# An antibody Fv against the glucitol operon repressor of *Mycolicibacterium smegmatis*

Target, glucitol operon repressor: MDALVGPVAETAIASFRVDATYVGVHGIDPDAGLTSPNIAEAHTNRALIAIGAKLVVLADHTKYGEIGTNVFADLRQVDTLITDDRLADADRATLAGLVGTVMTAEVTTQP

Starting binder, heavy chain (HC) and light chain (LC), each numbered sequentially: VH: QVQLVESGGGLVQPGRSLRLSCAASGFTFSNYRMHWVRQVPGKGLEWVSGIQTDGDNTVYADFVKGRFTIARDNAKNSLFLQMNSLRAEDTALYYCAKDGPASTGRRGVMDVWGQGTTVTVSS VL: AIQMTQSPSSLSASVGDRVTITCRTSQTISKYLNWYQQKPGKAPKLLIYDADKLESGVPSRFSGSGYGTDFTLTISSLQPEDFATYFCQQFYGEFLAFGQGTKVEIK

In silico complex, binder last:
Amino acid sequence: MDALVGPVAETAIASFRVDATYVGVHGIDPDAGLTSPNIAEAHTNRALIAIGAKLVVLADHTKYGEIGTNVFADLRQVDTLITDDRLADADRATLAGLVGTVMTAEVTTQP
Amino acid sequence: QVQLVESGGGLVQPGRSLRLSCAASGFTFSNYRMHWVRQVPGKGLEWVSGIQTDGDNTVYADFVKGRFTIARDNAKNSLFLQMNSLRAEDTALYYCAKDGPASTGRRGVMDVWGQGTTVTVSS
Amino acid sequence: AIQMTQSPSSLSASVGDRVTITCRTSQTISKYLNWYQQKPGKAPKLLIYDADKLESGVPSRFSGSGYGTDFTLTISSLQPEDFATYFCQQFYGEFLAFGQGTKVEIK
Repeated sequence: MDALVGPVAETAIASFRVDATYVGVHGIDPDAGLTSPNIAEAHTNRALIAIGAKLVVLADHTKYGEIGTNVFADLRQVDTLITDDRLADADRATLAGLVGTVMTAEVTTQP
Repeated sequence: QVQLVESGGGLVQPGRSLRLSCAASGFTFSNYRMHWVRQVPGKGLEWVSGIQTDGDNTVYADFVKGRFTIARDNAKNSLFLQMNSLRAEDTALYYCAKDGPASTGRRGVMDVWGQGTTVTVSS
Repeated sequence: AIQMTQSPSSLSASVGDRVTITCRTSQTISKYLNWYQQKPGKAPKLLIYDADKLESGVPSRFSGSGYGTDFTLTISSLQPEDFATYFCQQFYGEFLAFGQGTKVEIK
């Protein structure tokens, strides 16, 4: 049972990119926003966010409260945060006020 | 140019229902979180409910306790508040308000308000 | 729920006075506080967002400050059109809330 790769997979990925920009982050913090310790990564993320129609952030609970040296977005620019089910209820409630939607990704996350 | 116009207010008896509408124009309605805020005459502002852009994520103030339902129709640029089991303390001027653009970090900032529609709950 | 307390609840001031209104919250809300002005019979109008940022078209005599739990709205030289009620509003969690309001009256 071989997975489909190549043109079909690329077409599927391109279709998802038209709808949203997906960004994984090193830090998500209600005060500092989205951050990275890596300046090149932060620069790339700012460029991706600027061209995306919607911003989807992937960050597990371990990224909450982590603050890198380079801020690249305000949380209120985030349309959807996908996190795991270990994020504390109080932290989830705080993020729910700042981002558009918080989703728990126990079912499936797209890499 | 950005405009929100509420309607559907009126005089109703306690225990009855009323549906408020808010017609939006001058902006892409489907891109903005929307709110209902009420004000008892001579008193302060009370946030009632909010609804995200897709209509599925809704939040309510405790004092409405499952009596009110917020909804939106993005195709018709309309926001709604279904108010059931109305009480005298629901008597207020009801405002429709929109958030600022998420793209500029303005979610949570109610930058445009309607003029409100009055609901009077009295026997 | 985050409790919001404005001080004072009302004040009397003369044209030209410096006016200061405070808003305190029951827990930290970072910078996520807005200020609104409301004149009788009118909808609220946004003045200050994110604690200290002036909304477009709002006169520069209005300024905001604060972080965490203590916030201040200042009118540096009160004008006749500034007699109104002022509300702070937090949006840190999923529930929004307003302060009870501060009425600024002429005297």

All structures and binding outcomes described here were computed; none was measured in an experiment.

## HC arginine 33 to tyrosine, HC alanine 102 to proline, LC phenylalanine 91 to valine, LC tyrosine 92 to lysine

Together, these four substitutions seemed to diminish predicted affinity greatly, so the parent was kept. In the parent, HC Arg33 (CDR-H1) brushed target Gly97, and HC Ala102 (CDR-H3) lightly touched target Arg76 and Gln77. In CDR-L3, LC Phe91 lay against target Arg76, and LC Tyr92 against target Pro30 and Thr94. The mutant's placement could not be modelled reliably. Losing two aromatic side chains from CDR-L3 may have contributed, though the four changes were not separated.

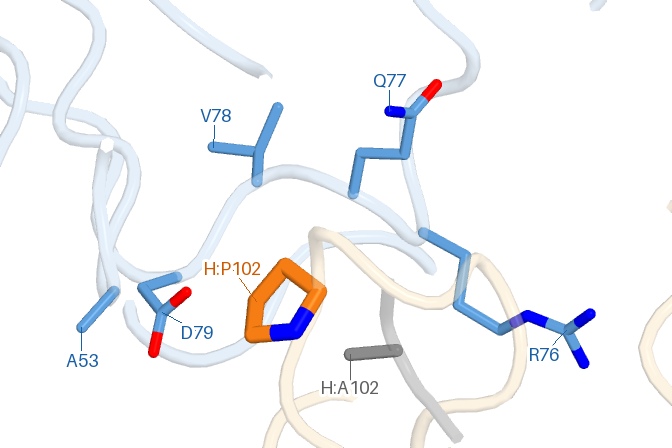
HC alanine 102 to proline, with the old side chain in gray, the new one in orange and target residues, including Arg76 and Gln77, in blue. Here and below, any dashes link polar atoms that lie close in one sampled model; some don't hold up in repeat predictions, and the text doesn't count them.

## HC asparagine 57 to glycine, LC aspartate 50 to tyrosine

With asparagine 57 to glycine in HC and aspartate 50 to tyrosine in LC swapped in, the binder ended up a much weaker one by prediction, and the parent stayed. HC Asn57 (CDR-H2) had only light contact with target Gly100 and Thr101. LC Asp50 (CDR-L2) had formed a salt bridge with target Arg76. Tyrosine carries no negative charge to replace it, a likely part of the loss. No trustworthy mutant pose emerged.

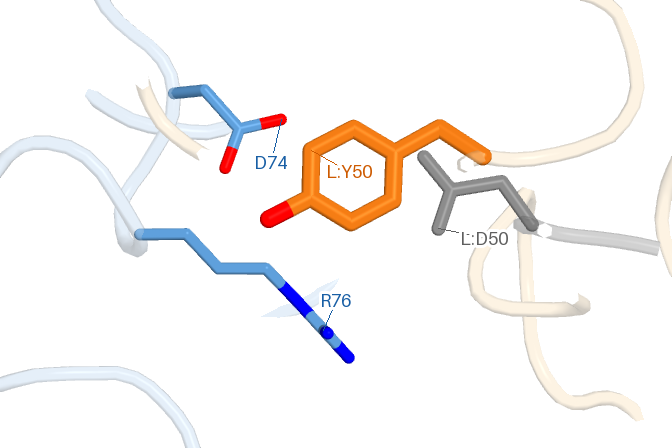
LC aspartate 50 to tyrosine, near target Asp74 and Arg76.

## HC glycine 105 to leucine, LC glycine 93 to proline

Entry: HC glycine 105 to leucine with LC glycine 93 to proline, modelled against the target: a large regression from the parent, which was retained. HC Gly105 (CDR-H3) had used its backbone to hydrogen-bond target Arg76. LC Gly93 (CDR-L3) sat lightly against target Ala93, Thr94 and Gly97. The model gave no dependable position for the mutant. Leucine's bulk, where glycine had no side chain, may have been hard to fit, but proline's effect cannot be ruled out.

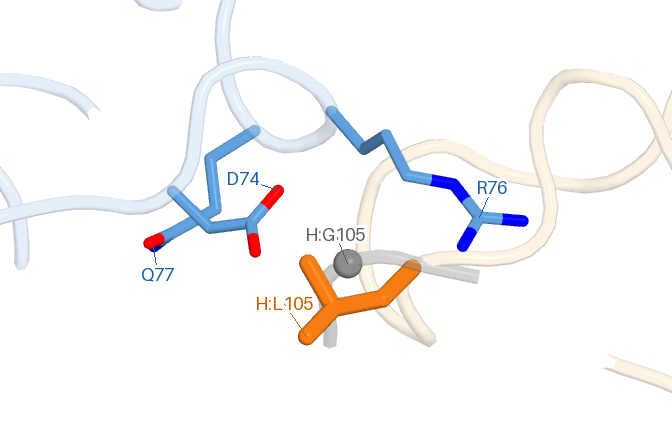
HC glycine 105 to leucine, near target Asp74, Arg76 and Gln77.

## HC glutamine 52 to glutamate, HC asparagine 57 to threonine, HC valine 109 to isoleucine, LC leucine 96 to tyrosine

Change: these four substitutions together. Predicted effect on the binder's hold on the target: tighter. This mutant became the new parent. In CDR-H2, Glu52 lost glutamine's hydrogen bond to the backbone of target Gly100 but still packed there. Thr57 replaced a light touch with a hydrogen bond to target Thr101 and packing against it. HC Arg33 also gained a hydrogen bond to the backbone of target Val99. HC residue 109 (CDR-H3) grazed target Arg76 before and after, and LC residue 96 (CDR-L3) had no steady contact either way. Threonine's mix of polar and nonpolar groups may suit Thr101, but the gain belongs to the set.

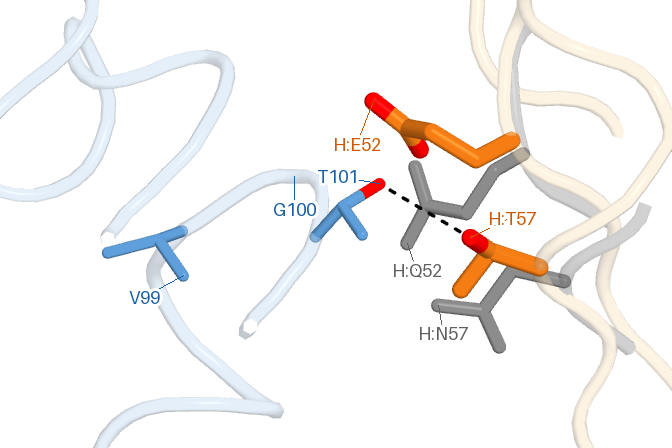
HC glutamine 52 to glutamate and HC asparagine 57 to threonine, near target Val99, Gly100 and Thr101.

## HC alanine 102 to glycine, HC arginine 107 to threonine, LC tyrosine 32 to phenylalanine, LC glycine 93 to glutamine

The modelled complex between the target and this quadruple mutant bound far less tightly than the parent, which was kept. HC Arg107 (CDR-H3) had hydrogen-bonded the backbones of target Arg76 and Val78, packed against Arg76, Val99 and Gly100, and formed a salt bridge with target Asp79. LC Tyr32 (CDR-L1) had hydrogen-bonded the backbone of target Pro30 and packed on Arg76 and Leu98. LC Gly93 had paired backbone to backbone with target Gly97, while HC Ala102 made only light contact. The mutant's pose was unreliable. Short, uncharged threonine could not keep arginine's salt bridge, a probable contributor.

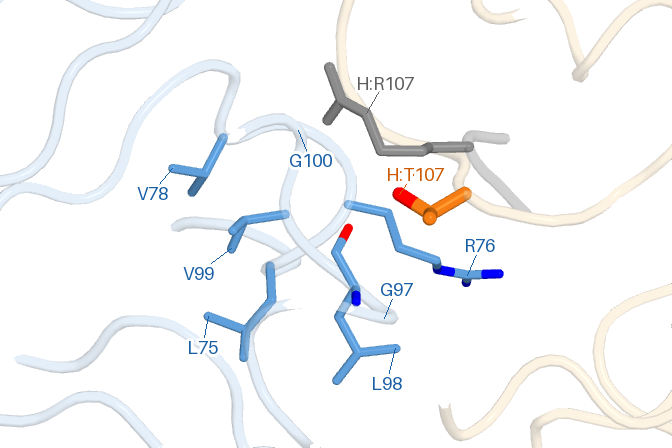
HC arginine 107 to threonine, laid onto the parent's pose, near target Arg76, Val78, Val99 and Gly100.

## HC threonine 53 to serine, LC serine 30 to tyrosine

Threonine 53 to serine in HC, with serine 30 to tyrosine in LC, seemed to enhance predicted affinity, and the pair was carried forward as the new parent. HC residue 53 (CDR-H2) lightly touched target Lys54 before and after. LC Ser30 (CDR-L1) had hydrogen-bonded target Asp31; Tyr30 instead packed against target Pro30 and Asp31. The larger aromatic surface may have suited this proline-containing loop, although the substitutions were not tested apart.

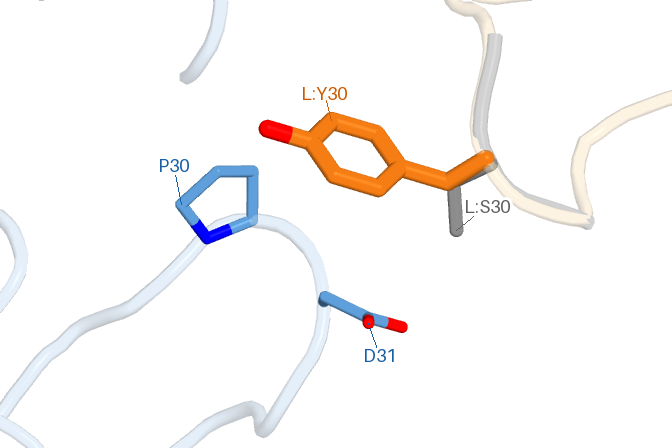
LC serine 30 to tyrosine, near target Pro30 and Asp31.

## HC serine 103 to asparagine, HC arginine 107 to methionine

With HC serine 103 to asparagine and HC arginine 107 to methionine swapped in, the binder was predicted to end up much weaker. The parent remained. HC Ser103 (CDR-H3) had supplied a backbone hydrogen bond to target Gln77, and HC Arg107 still held its salt bridge, backbone hydrogen bonds and packing. The mutant could not be placed with confidence. Methionine is long but uncharged, so it could not preserve the attraction to target Asp79; that may explain part of the loss.

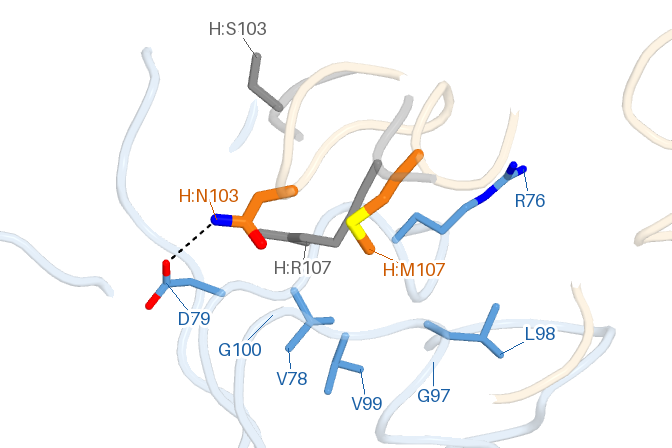
HC serine 103 to asparagine and HC arginine 107 to methionine, near target Arg76, Val78, Asp79 and Gly100.

## HC serine 103 to proline, HC arginine 107 to tyrosine, LC tyrosine 92 to asparagine, LC glycine 93 to aspartate

Entry: this quadruple mutant, modelled against the target: a large regression from the parent, which stayed in place. The changes disturbed HC Ser103's backbone hydrogen bond to target Gln77, HC Arg107's polar and packing contacts, LC Tyr92's packing on target Thr94, and LC Gly93's light contacts with target Ala93, Thr94 and Gly97. No firm pose was obtained to show what replaced them. At position 107, tyrosine offered an aromatic ring but no positive charge for target Asp79, a plausible though unisolated cause.

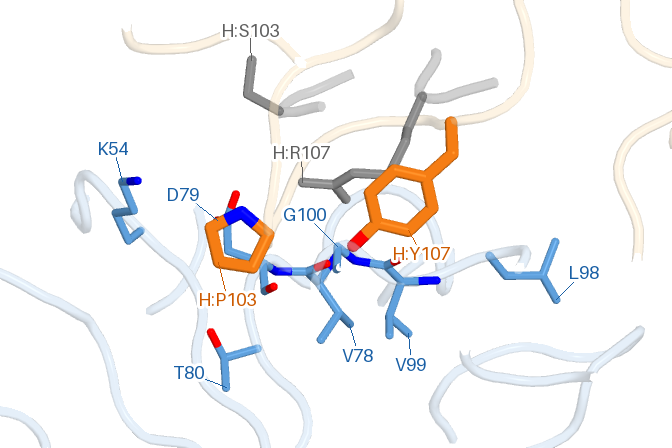
HC serine 103 to proline and HC arginine 107 to tyrosine, laid onto the parent's pose, near target Val78, Asp79, Val99 and Gly100.

## HC aspartate 54 to glutamine, HC glycine 105 to aspartate, LC tyrosine 30 to lysine, LC tyrosine 32 to phenylalanine

Change: these four substitutions together. Predicted effect on the binder's hold on the target: much looser. The parent was retained. HC Asp54 (CDR-H2) had only brushed target Thr101, whereas HC Gly105 made its backbone hydrogen bond to target Arg76. LC Tyr30 packed on target Pro30 and Asp31, and LC Tyr32 hydrogen-bonded the backbone of Pro30. The mutant's pose was too uncertain to read. Phenylalanine lacks tyrosine's hydroxyl and could not keep that last bond, which may account for some of the drop.

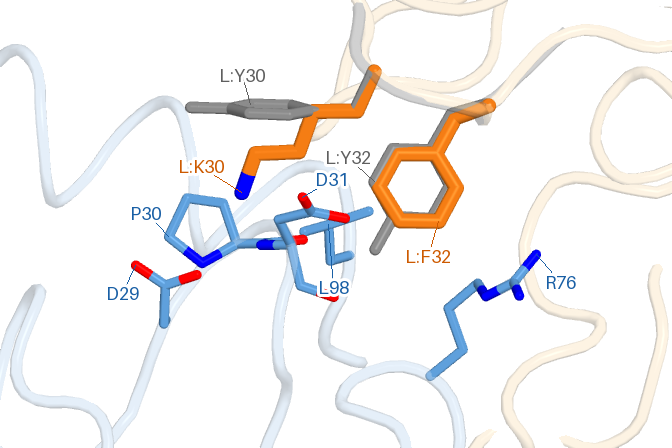
LC tyrosine 30 to lysine and LC tyrosine 32 to phenylalanine, laid onto the parent's pose, near target Pro30, Asp31, Arg76 and Leu98.

## HC aspartate 111 to glutamate, LC phenylalanine 91 to histidine

The modelled complex between the target and the mutant carrying HC aspartate 111 to glutamate and LC phenylalanine 91 to histidine bound more tightly than the parent, and it became the new parent. HC residue 111 (CDR-H3) had no steady target contact before or after. LC His91 kept phenylalanine's packing on target Arg76 and added a hydrogen bond to it; LC Tyr92 also packed on target Pro30 again. Histidine's combination of aromatic and polar character offers a likely reason, though HC Glu111 was never tested alone.

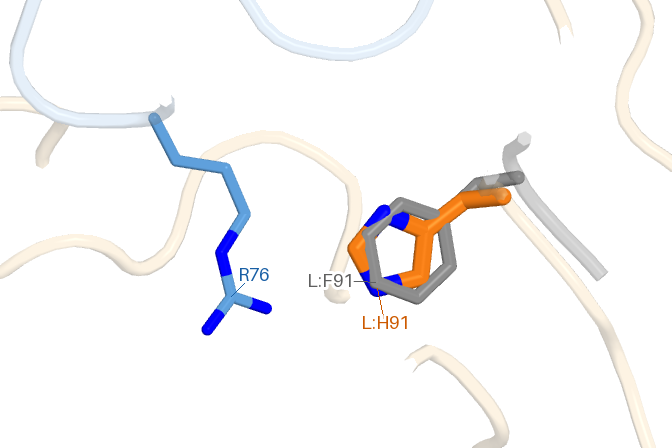
LC phenylalanine 91 to histidine, near target Arg76.

## HC glutamate 52 to glycine, HC arginine 107 to histidine

Glutamate 52 to glycine and arginine 107 to histidine, both in HC, seemed to diminish predicted affinity greatly. The parent was kept. Gly52 lost the packing on target Gly100, along with a negative charge that had sat near target Asp79. His107 still packed on target Arg76, Val99 and Gly100, added Leu98, and hydrogen-bonded the backbone of Val99. It lost the Asp79 salt bridge and the bonds to the backbones of Arg76 and Val78. Elsewhere, HC Thr57 and HC Ser103 lost their hydrogen bonds, while HC Ala102 packed on target Gln77 and LC Tyr96 bonded the backbone of target Gly97. Histidine's weaker positive character may explain the lost salt bridge.

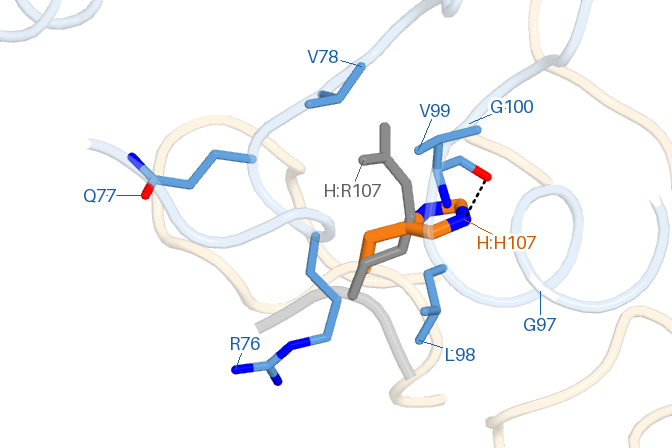
HC arginine 107 to histidine, near target Arg76, Val78, Leu98, Val99 and Gly100.

## HC glutamate 52 to lysine, HC alanine 102 to glycine, LC histidine 91 to phenylalanine, LC glutamate 94 to isoleucine

With these four substitutions swapped in, the binder was predicted to end up much weaker, and the parent stayed. There were new contacts: Lys52 hydrogen-bonded the backbones of target Ala96 and Gly100, Gly102 paired through its backbone with target Gln77, and LC Ile94 (CDR-L3) packed on target Ala96. HC Arg33 bonded the backbone of target Gly97, and HC Arg107 that of Leu98. But LC Phe91 shifted from target Arg76 to Leu98, HC Thr57 lost its bond to Thr101, and HC Arg107 lost both its Val78 bond and its Asp79 salt bridge. Losing that charge pairing may have outweighed the gains.

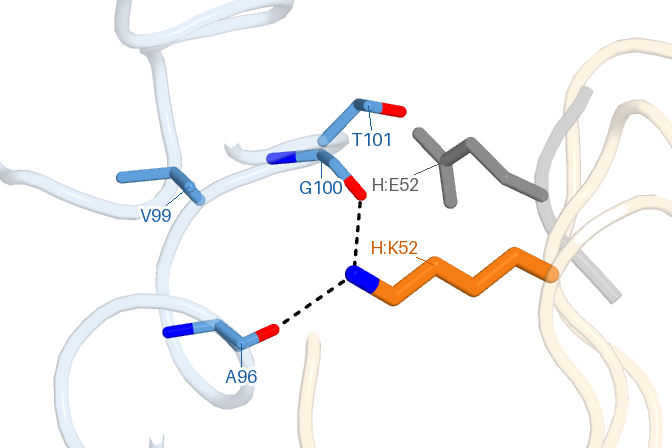
HC glutamate 52 to lysine, near target Ala96, Val99, Gly100 and Thr101.

## LC tyrosine 32 to histidine, LC glutamate 94 to aspartate

Entry: LC tyrosine 32 to histidine with LC glutamate 94 to aspartate, modelled against the target: a large regression from the parent, which was retained. His32 preserved the hydrogen bond to the backbone of target Pro30 and the packing on Leu98, but no longer packed on Arg76. Asp94 lost glutamate's light touches on target Ala93 and Gly97. Histidine's smaller side chain may cover less of the target, yet these modest contact changes do not fully explain so large a drop.

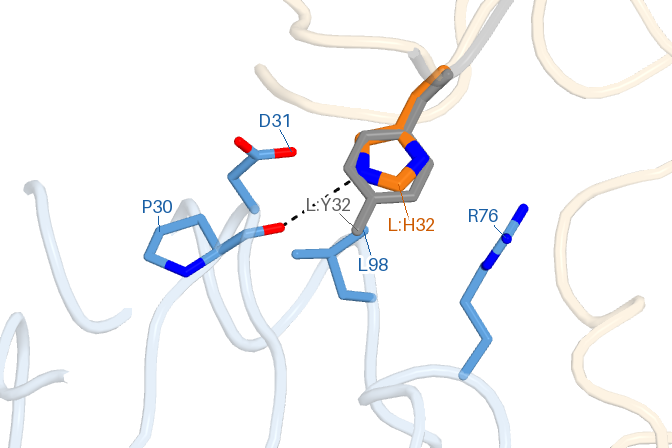
LC tyrosine 32 to histidine, near target Pro30, Asp31, Arg76 and Leu98.

## HC glycine 105 to isoleucine, LC tyrosine 30 to valine

Change: HC glycine 105 to isoleucine and LC tyrosine 30 to valine. Predicted effect on the binder's hold on the target: much looser. The parent remained. Gly105 had made its backbone hydrogen bond to target Arg76, and Tyr30 had packed on target Pro30 and Asp31. The model found no convincing mutant pose. Isoleucine's added bulk at 105 may have been poorly accommodated, but valine also removed an aromatic ring, so the cause remains shared.

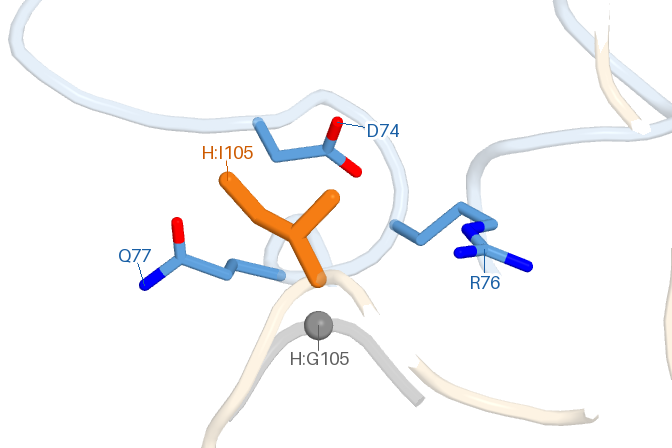
HC glycine 105 to isoleucine, near target Asp74, Arg76 and Gln77.

## HC glycine 105 to arginine, LC histidine 91 to phenylalanine, LC tyrosine 92 to glutamine, LC glycine 93 to glutamate

The modelled complex between the target and this quadruple mutant bound far less tightly than the parent, which was kept. Arg105 retained the backbone hydrogen bond to target Arg76 and packed on Asp74 and Gln77. LC Phe91 still packed on Arg76 but lost histidine's hydrogen bond, as expected without a polar group in its side chain. LC Gln92 bonded the backbone of target Thr94 and packed there, giving up Pro30. LC Glu93 made only light contacts, and HC Ser103 lost its bond to Gln77. The contacts do not show which change mattered most.

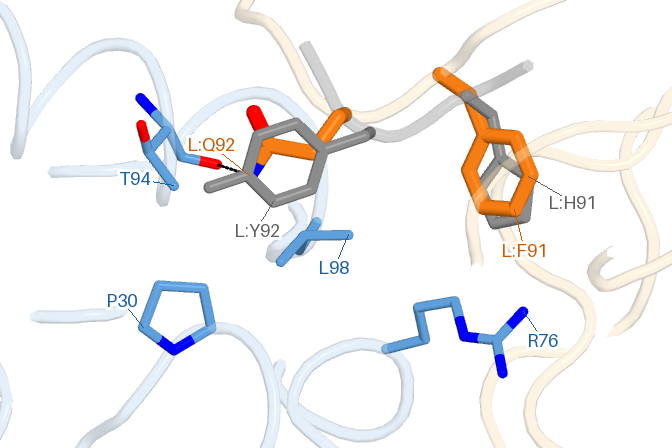
LC histidine 91 to phenylalanine and LC tyrosine 92 to glutamine, near target Pro30, Arg76, Thr94 and Leu98.

## HC glycine 55 to serine, LC lysine 31 to arginine

Glycine 55 to serine in HC, with lysine 31 to arginine in LC, seemed to leave predicted affinity about intact, so the parent was not replaced. HC residue 55 (CDR-H2) had no steady target contact in either version. LC Lys31 (CDR-L1) had a salt bridge with target Asp74 despite lying near positively charged Arg76. Arg31 kept both features and added a salt bridge to target Asp31 and a hydrogen bond to its backbone. HC Asp54 also gained a hydrogen bond to target Thr101. Preserved positive charge fits the retained affinity, but the contacts do not explain why the additions brought no gain.

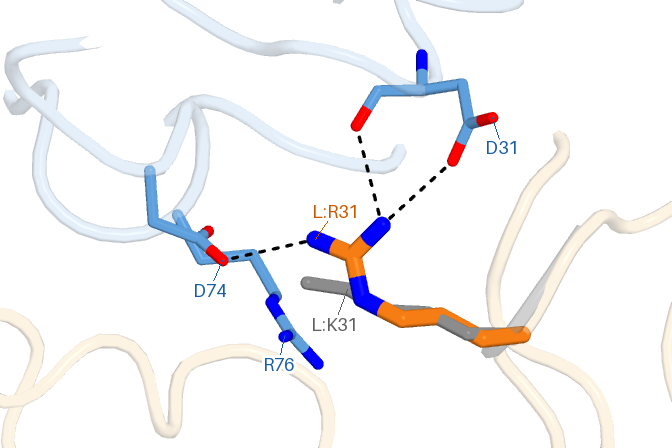
LC lysine 31 to arginine, near target Asp31, Asp74 and Arg76.

## HC arginine 33 to tyrosine, HC glycine 105 to serine, LC tyrosine 92 to lysine, LC glutamate 94 to leucine

With these four substitutions swapped in, the binder was predicted to end up much weaker, and the parent stood. HC Arg33 had hydrogen-bonded the backbone of target Val99, and HC Gly105 had bonded target Arg76 through its backbone. LC Tyr92 had packed on target Pro30 and Thr94, while LC Glu94 only grazed Ala93 and Gly97. The mutant had no reliable pose. Replacing aromatic Tyr92 with lysine may have cost packing, but the combination hides each substitution's share.

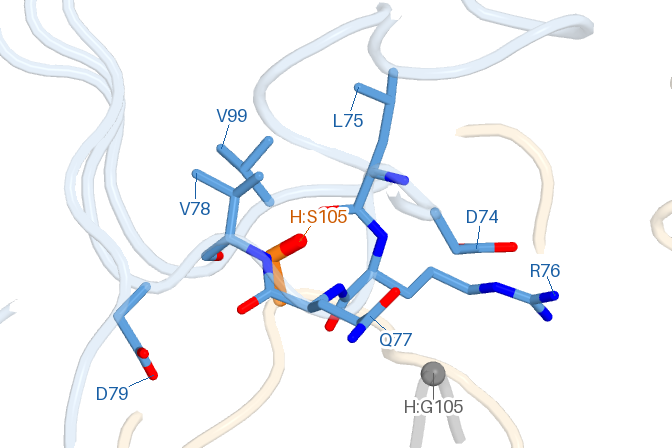
HC glycine 105 to serine, laid onto the parent's pose, near target Asp74, Arg76, Gln77 and Asp79.

## The final design

The overall best was the mutant that introduced HC Glu111 and LC His91, built on the earlier changes to HC 52, 53, 57 and 109 and LC 30 and 96. It was predicted to bind far better than the starting design.

Final binder, HC and LC: VH: QVQLVESGGGLVQPGRSLRLSCAASGFTFSNYRMHWVRQVPGKGLEWVSGIESDGDTTVYADFVKGRFTIARDNAKNSLFLQMNSLRAEDTALYYCAKDGPASTGRRGIMEVWGQGTTVTVSS VL: AIQMTQSPSSLSASVGDRVTITCRTSQTIYKYLNWYQQKPGKAPKLLIYDADKLESGVPSRFSGSGYGTDFTLTISSLQPEDFATYFCQQHYGEFYAFGQGTKVEIK

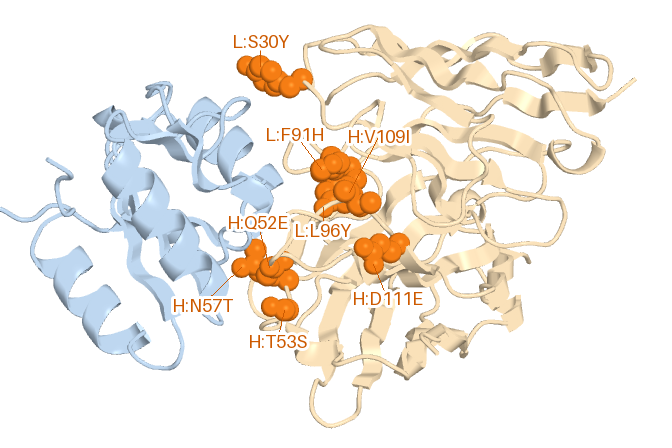
The whole final complex, with the target in pale blue, the binder in pale orange and the side chains that differ from the start as orange spheres.

## What this target wants from a binder

The predictions favor a long, positively charged arginine at HC 107, where it reaches target Asp79 and the backbones of Arg76 and Val78. Threonine, methionine, tyrosine and histidine all accompanied large losses, though always alongside other substitutions. Glycine is the safest choice at HC 105: leucine, aspartate, isoleucine, arginine and serine all appeared in much weaker mutants, even when the backbone bond to Arg76 survived. HC Ser103 also merits keeping for its backbone bond to Gln77.

Target Arg76 favors a negative charge at LC 50 and an aromatic, polar histidine at LC 91. Around target Pro30, tyrosines at LC 30, 32 and 92 are favored. LC 31 should stay positive to meet Asp74; lysine and arginine were predicted to serve about equally well. Threonine at HC 57 suits Thr101.

Avoid side chains or proline at LC 93, where every replacement of glycine came in a much weaker mutant. Treat HC 52 cautiously: glutamate was accepted despite nearby Asp79, while glycine and lysine appeared only in losing combinations. Most of these lessons come from grouped substitutions, so single changes at these positions would be the clearest next test.